Pairing with a strand beside R129: a minibinder for adenylyl-sulfate kinase

Look first at the target's R129, a positive residue at the end of a helix, close to where an exposed strand begins. The target is adenylyl-sulfate kinase from Malvoideae. Its strand, F137 to M145, is mostly greasy, and nearby helices add L54, A57 and L58 on one side and R122, R125 and R129 on another. The binder lays its own strand 3 along the target's strand, backbone to backbone, while its helix 1 covers V143 and L141. All structures and outcomes here are computed: a structure prediction model judges each change at the interface, and no laboratory has tested any of them.

Target sequence: MIVLLFFLIATNGKATNIVWHKSSVGKVHRQEVLQQKGCVIWITGLSGSGKSTLACALCQALYSRGKLAYILDGDNVRHGLNRDLSFKAEDRAENIRRIGEVAKLFADAGIICIASVLSPYRKDRDACRSLLPEGDFIEVLLVLMIRMNHP
Starting binder, the first parent sequence: MSNYKLYELQIGNMRLLEIVRVDENGKPKNNRIVIIPIGRIEEDPSGKLTAKELDKSVISKEEVDRLLKELD

Here is the predicted structure of the unmutated complex.
Amino acid sequence: MIVLLFFLIATNGKATNIVWHKSSVGKVHRQEVLQQKGCVIWITGLSGSGKSTLACALCQALYSRGKLAYILDGDNVRHGLNRDLSFKAEDRAENIRRIGEVAKLFADAGIICIASVLSPYRKDRDACRSLLPEGDFIEVLLVLMIRMNHP
Amino acid sequence: MSNYKLYELQIGNMRLLEIVRVDENGKPKNNRIVIIPIGRIEEDPSGKLTAKELDKSVISKEEVDRLLKELD
């Protein structure tokens, strides 16, 4: 019994088939190099709401201000990283999950990642939000211009 | 119930209305915002810049509350 307990404590092996590797150069250092803060701007909205148009306009405005930004398009990734995914419900959710993980990596690199993706379910967006520190995930609901009636 | 502010901003030639929740001190609680395109900056043949904008008075408090609820 004591030997088994010692083995569990000493190896810590149950926790780690995969070990988290760390570097002395972290996000703060990369942001110092880039002279900007990395974050995710997650644009959601109905199909045809203009998400890609807003993403492109935002990216251009950031570039004009000397900021490094990258657009992560939910359809474009299906030509490469996500080429294995269908349009079934579970694969659409997996597409969003993978885009969230990539966006996290860009933000950790100090880059402003603009995610333009159809993501109608709050649970999927909240899962992506939870990958980043508080304040580093900016969720944007894009609403088409409509004429609103007075009540 | 909901405290919010409206900000006008421009990205490229797009005029946008930004709706954001605010805390009890009136400071923006960001991380979740609503963007409504309200117009464009246009350059006429003479090079003069003009703007076409939606009348913001048509955006009712009830519609704002509904949009913010969709973010919650």

1. Q: What happens when the binder takes three mutations, N to I at position 31, I to V at position 38 and L to W at position 54?
A: The trio is disfavored by the calculation, and the parent sequence stays. In the loop before strand 3, I31 keeps its backbone pairing with the target's E139 and packs on G135 and I138, but the backbone H-bond to R129 goes. W54 now packs on M145 and I146; V38, like I38, touches nothing. Perhaps a greasy side chain suits the charged surroundings of position 31 less well than polar N, but the trial cannot separate the three.

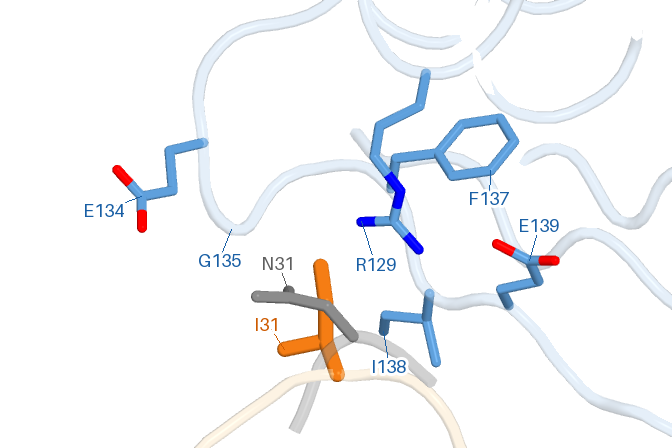
N to I at position 31, beside the target's R129, G135, I138 and E139 (old side chain gray, new one orange, target blue). Here and below, any dashes link polar atoms that lie close in one sampled model; the description keeps to bonds found in a majority of the models.

2. Q: Now I to M at position 11, I to L at 33, P to A at 37 and L to R at 67, all together?
A: The predicted effect is strongly negative, and none is kept. In the parent sequence, I11 packs on the target's A57 and L58, I33 on V140, P37 on L142 and L67 on V143. The model cannot place the variant reliably, so its new contacts are unreadable. One likely contributor is R67, which brings a charge to greasy V143.

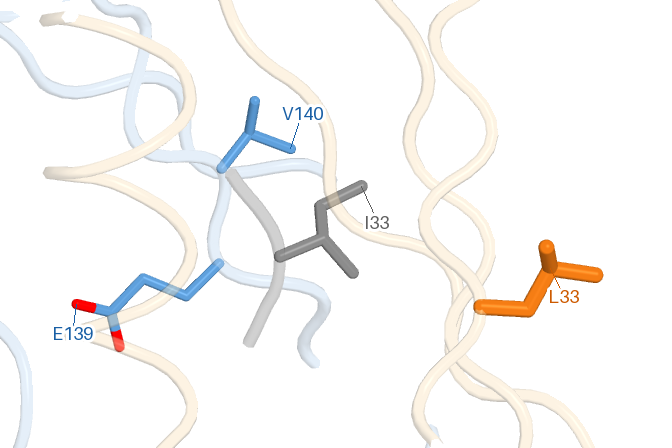
I to L at position 33, laid onto the earlier pose near the target's E139 and V140.

3. Q: And V to I at position 34 in strand 3, S to H at 57 in a loop, and D to Y at 72 at the chain's end?
A: The calculation is indifferent, so the parent sequence stands. I34 packs on the target's L141 just as V34 does, and Y72 keeps the backbone H-bond to R122. H57 only grazes M148. Elsewhere, N30 gains a backbone H-bond to R129 while I33 loses its packing on V140. V and I are both greasy, which probably explains the easy exchange at 34.

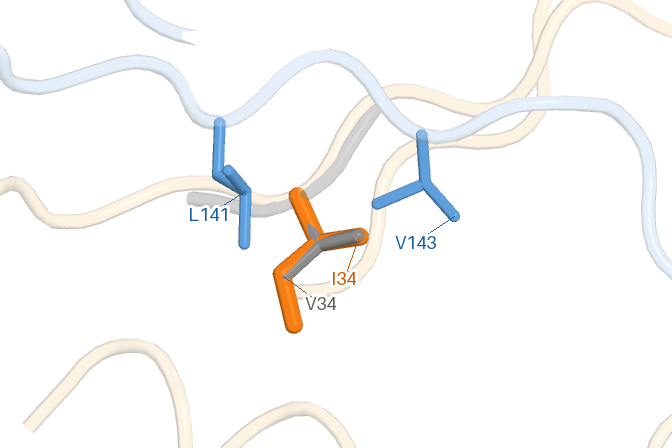
V to I at position 34, with the target's L141 and V143.

4. Q: What does L to W at position 54 do alone?
A: It is neutral in the calculation and is not carried forward. This loop residue makes only slight contact with the target's M145, as L or as W, though I59 now packs on M145. So the loss in trial 1 is not explained by W54 alone.

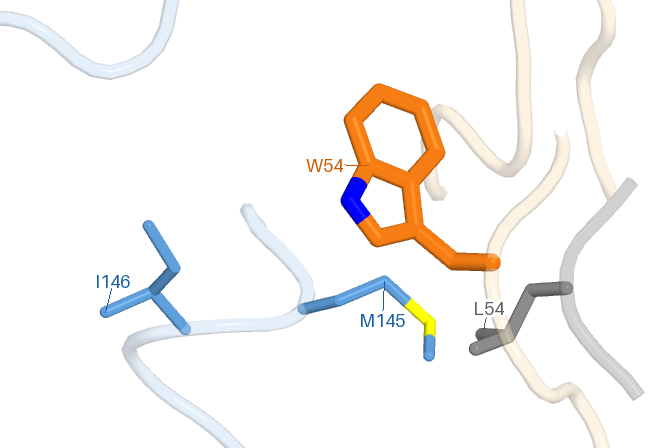
L to W at position 54, near the target's M145 and I146.

5. Q: Position 72 sits beside the target's R122. What if D becomes Q, giving up its negative charge?
A: No real change is predicted, and the parent sequence keeps D72. The H-bond to R122 comes from the binder's backbone, and it survives. That probably explains why losing the charge costs so little.

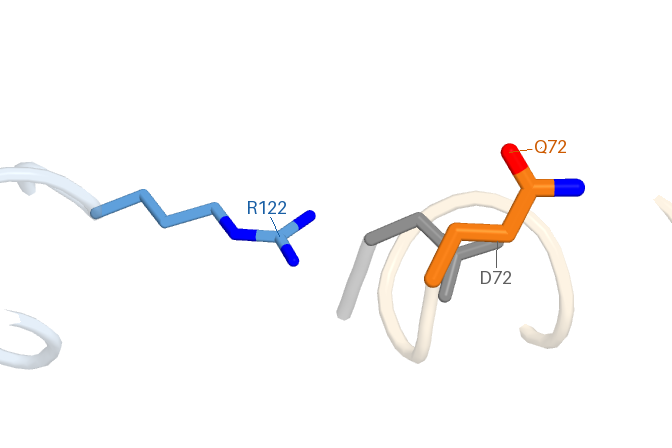
D to Q at position 72, facing the target's R122.

6. Q: On helix 1, what follows from E to M at position 62?
A: Nothing much: the predicted effect is flat, and E62 stays. Neither side chain has a steady contact with the target, so a charged residue and a greasy one fare alike here.

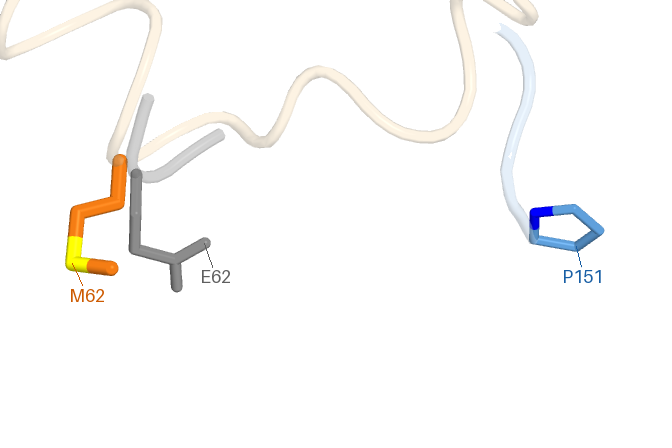
E to M at position 62, with the target's P151 nearby.

7. Q: Back to position 72, this time D to L. Does a greasy side chain serve as well?
A: This mutation is disfavored by the calculation and is dropped. L72 loses the backbone H-bond to the target's R122, and I59's new packing on M145 does not make up for it. Y72 and Q72 both kept that bond. A plausible reading is that a wholly nonpolar side chain sits poorly beside a charged R.

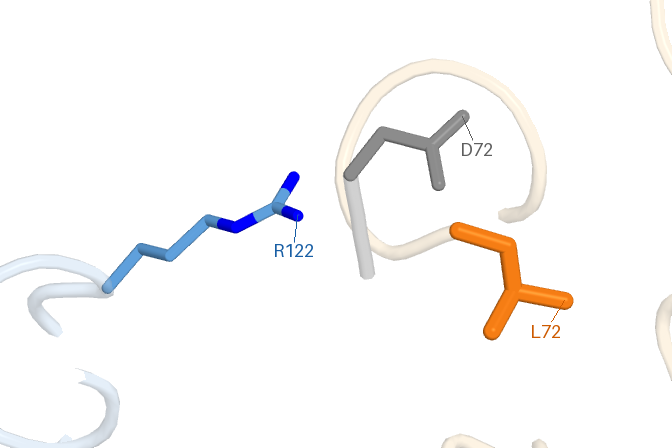
D to L at position 72, near the target's R122.

8. Q: What of I to V at position 11, I to R at 35, I to L at 38 and E to R at 63, made at once?
A: The calculation strongly disfavors the set, and the parent sequence is unchanged. I35 sits mid-strand, packing on the target's V140 and L142 and pairing by backbone with L141 and V143. No dependable pose emerges for the variant. The likeliest suspect is R35, a charge pushed among greasy neighbors, but the other three are not cleared.

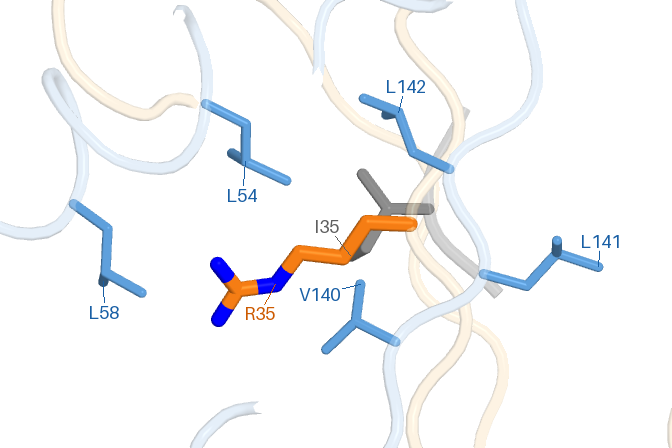
I to R at position 35, laid onto the earlier pose among the target's L54, L58, V140, L141 and L142.

9. Q: If W is tolerated at position 54, is polar N?
A: Yes, as far as the model can tell: the result is level, and L54 stays. N54 loses the faint touch on the target's M145, which was probably too slight to matter.

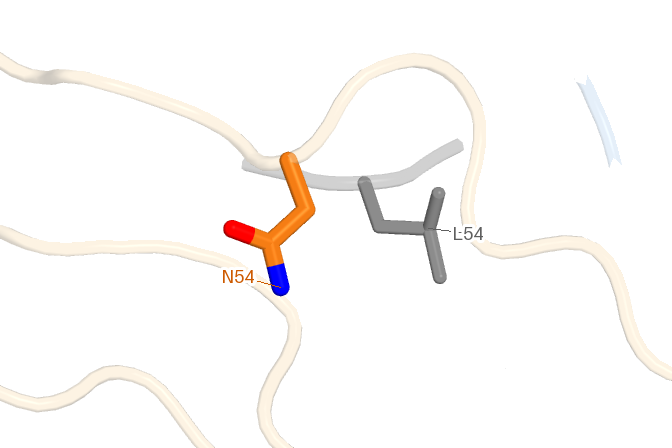
L to N at position 54, the old binder laid onto the new pose, with no target residue close enough to draw.

10. Q: On helix 1, L67 packs on the target's V143. Can the smaller V do the job?
A: The predicted effect is neutral, and L67 is retained. V67 still packs on V143, and E70 gains a salt bridge with R125. Both side chains are greasy, which is probably what this spot asks for.

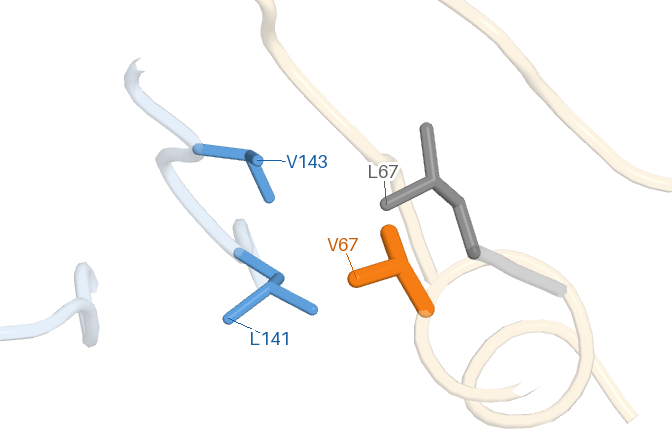
L to V at position 67, with the target's L141 and V143.

11. Q: G39 lies at the end of strand 3, out of the target's reach. What does G to E do there?
A: It is favored by the calculation, and E39 joins the parent sequence. E39 touches nothing on the target either. Instead the whole pose shifts: G47 gains a backbone H-bond to R65, and L49 packs on R65. Those contacts may account for the gain, but they do not show how E39 brings about the shift.

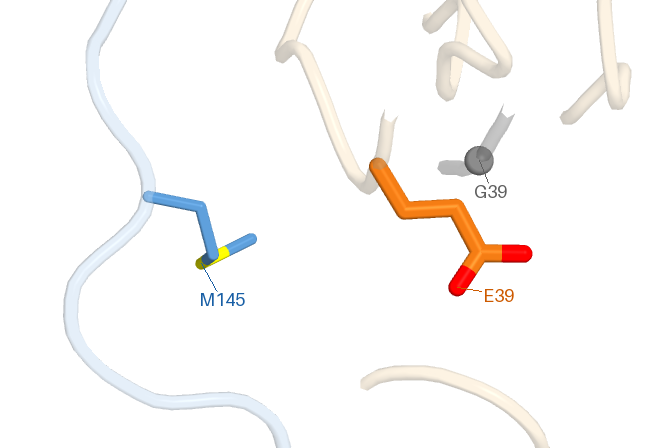
G to E at position 39, with the target's M145 nearby.

12. Q: What comes of E to K at position 18, I to K at 35, E to H at 70 and L to Y at 71?
A: The predicted effect is strongly negative, and all four are discarded. Before the change, E18 grazes the target's V3, I35 packs on V140 and L142, and both E70 and L71 pack on L141. The variant has no trustworthy pose. K35, like R35 earlier, puts a positive charge in a greasy stretch, a probable but unisolated cause.

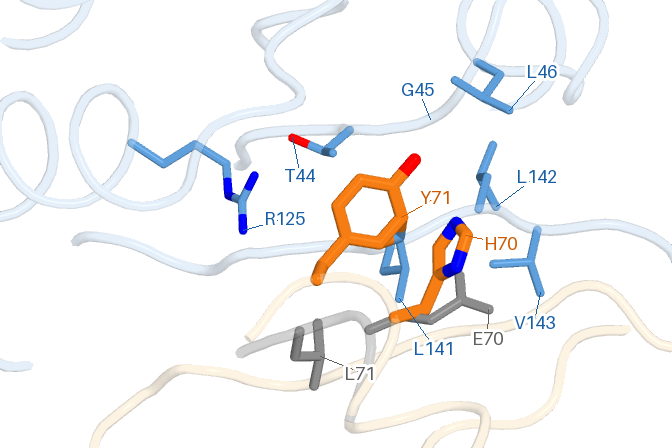
L to Y at position 71 and E to H at position 70, near the target's R125, L141 and V143.

13. Q: Does trimming V to A at position 58, in the loop before helix 1, matter?
A: Hardly: the calculation sees no clear difference, and V58 remains. Both side chains lightly touch the target's M148 and N149, so there was little packing to lose.

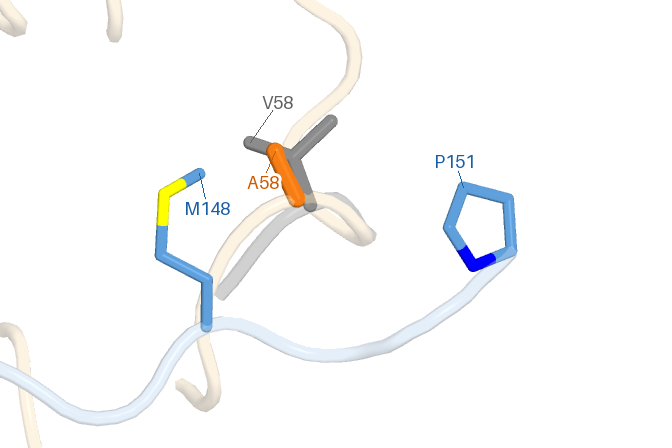
V to A at position 58, with the target's M148 and P151.

14. Q: Take E to M at position 18 in strand 2, with I to L at 35 and I to T at 38 in strand 3. What now?
A: The predicted effect is positive, and all three are carried forward. L35 packs on the target's L54 and V140, giving up L142 but keeping its backbone pairing. T38 packs on M148, where I38 had no contact, while M18 loses its touch on V3. N31 also drops its backbone H-bond to R129. L35 keeps the spot greasy, which fits, though the credit cannot be divided.

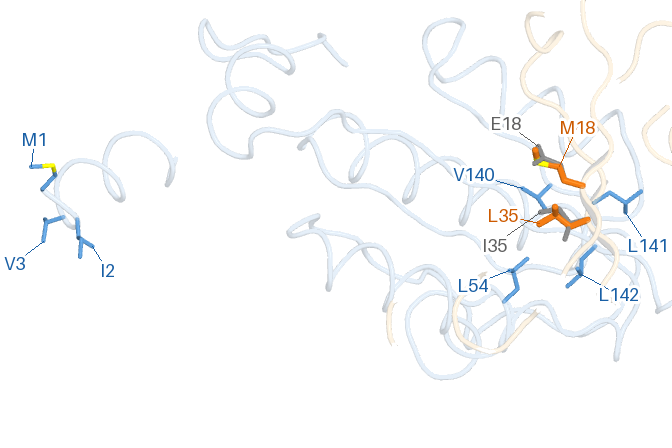
I to L at position 35 and E to M at position 18, with the target's V3, L54, V140 and L142.

15. Q: And L to E at position 35, G to A at 47, L to M at 67 and E to I at 70?
A: This combination is strongly disfavored by the calculation, and the parent sequence holds. L35's packing, G47's backbone H-bond to the target's R65 and L67's packing on V143 were all in place before; afterwards no pose can be relied on. E35 brings a negative charge to the greasy strand, so the trouble at 35 is probably charge of either sign.

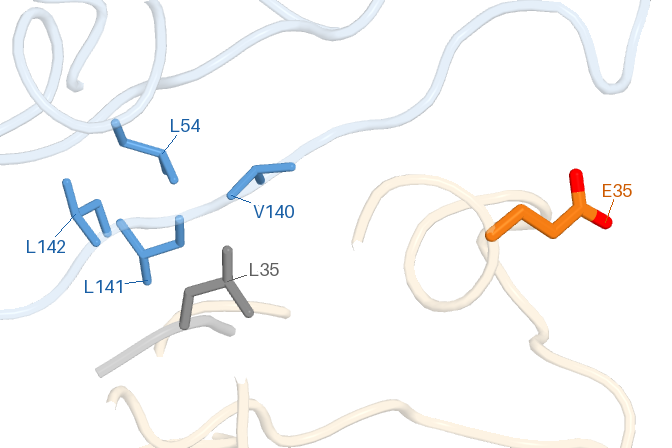
L to E at position 35, laid onto the earlier pose by the target's L54, V140, L141 and L142.

16. Q: Next, I to V at position 36 and P to V at 37 in strand 3, S to P at 46 in a loop, and E to Q at 70 on helix 1?
A: The calculation favors the group, and all four enter the parent sequence. V37 packs on the target's L142 and L144 and pairs by backbone with V143 and M145, which P37 did not. V36 keeps M145 but leaves I146. P46 trades an H-bond to Q60 for packing on it, and Q70 packs on L141. N31 regains its backbone H-bond to R129, and I11 gains L54 as L35 loses it. P is a poor fit for strand pairing, so V37 may help, but nothing isolates it.

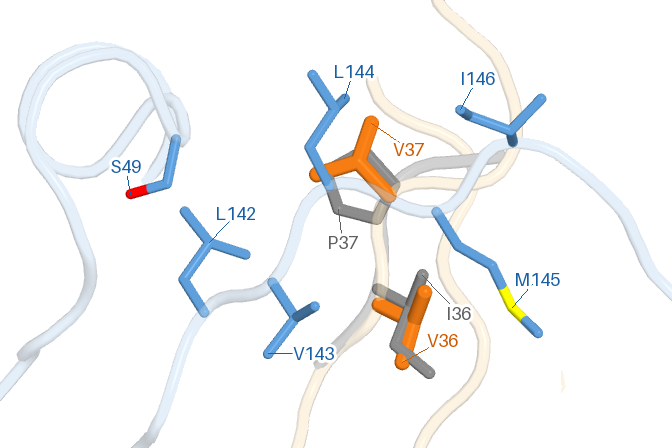
P to V at position 37 and I to V at position 36, along the target's L142 to I146.

17. Q: The loop at 47 to 49 meets the target's R65 and A61. What if G47 becomes K, K48 becomes R and L49 becomes M?
A: The predicted effect is negative, and the parent sequence stays. K47 loses the backbone H-bond to R65, and R48 loses a faint touch on A61. M49 still packs on R65 and adds a backbone H-bond to it, but leaves A61. K47 also adds a positive charge near R65, and like charges repel, a possible part of the cost.

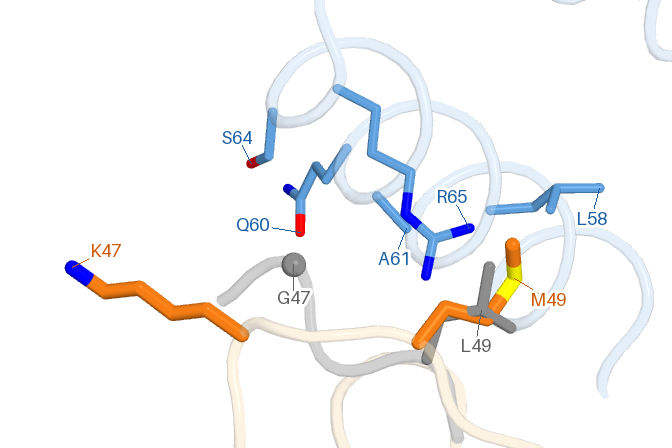
L to M at position 49 and G to K at position 47, around the target's A61, S64 and R65.

18. Q: What about N to W at position 31, L to I at 35, G to S at 47 and K to R at 48?
A: It is disfavored by the calculation, and nothing is kept. W31 holds its backbone bonds to the target's R129 and E139 and packs on G135 and I138, but N31's side-chain H-bond to the backbone of G135 is gone. I35 regains L142. S47 swaps its backbone H-bond to R65 for light touches, R48 grazes A61 and R65, and I11 loses L54. The lost bond at 47 may matter, as it may in trial 17, though the changes came together.

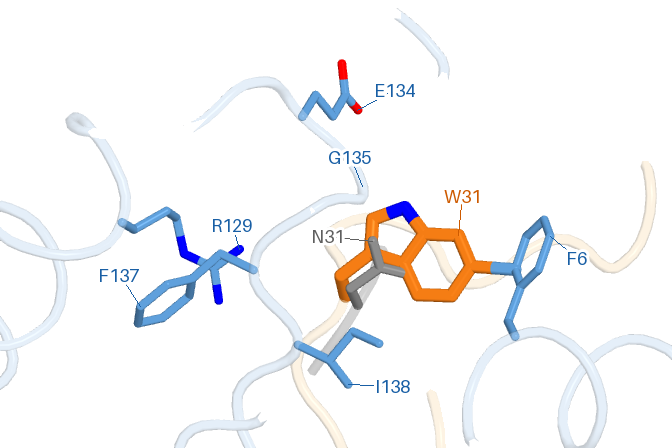
N to W at position 31, near the target's R129, G135 and I138.

19. Q: And N to E at position 31, alone?
A: The calculation calls it even, and N31 stays. E31 gives up the side-chain H-bond to the target's G135 and the packing on I138, yet keeps its backbone bonds to R129 and E139. E is polar like N, which may be why it is tolerated.

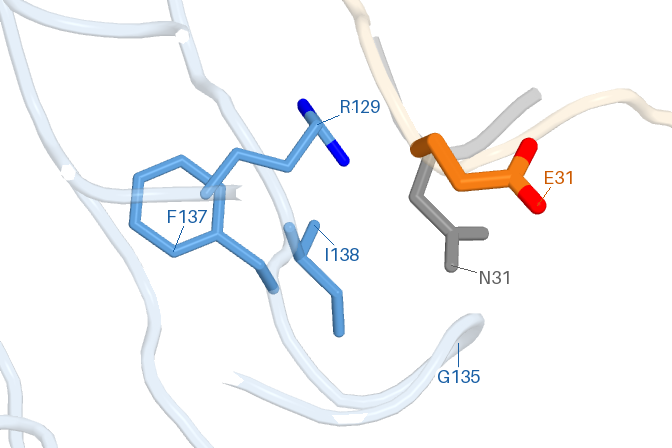
N to E at position 31, with the target's R129, G135 and I138.

The best design is therefore the parent sequence set in trial 16, predicted to be far better than the start. It carries M18, L35, V36, V37, T38, E39, P46 and Q70.

Final binder: MSNYKLYELQIGNMRLLMIVRVDENGKPKNNRIVLVVTERIEEDPPGKLTAKELDKSVISKEEVDRLLKQLD

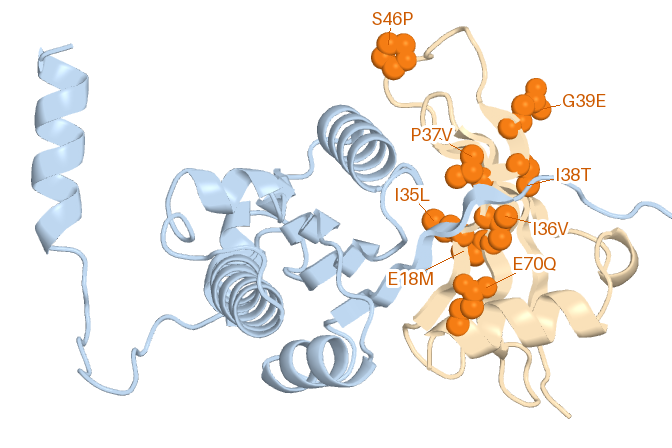
The whole final complex, target pale blue and binder pale orange, with side chains that differ from the start as orange spheres.

What does this target want from a binder? The predictions favor a strand, positions 31 to 37, paired by backbone with the target's E139 to M145. Position 35 should be greasy: I and L serve, while R, K and E each appear in strongly disfavored sets. Position 34 accepts V or I, and V at 37 is a promising, unisolated choice. On helix 1, position 67 accepts L or V against V143; the sets with R or M there fail, for reasons not separated.

At the edges, polarity helps. Position 31 does well with N or E, while I and W appear only in disfavored sets. Position 72 tolerates D, Q or Y by R122, but not L. G47 is best left alone, since every set that replaces it does worse, though never by itself. I11 and M14 supply greasy cover for the target's L54 and its neighbors. Positions 54, 58 and 62 matter little on their own. Above all, avoid putting charge into the greasy middle of the strand.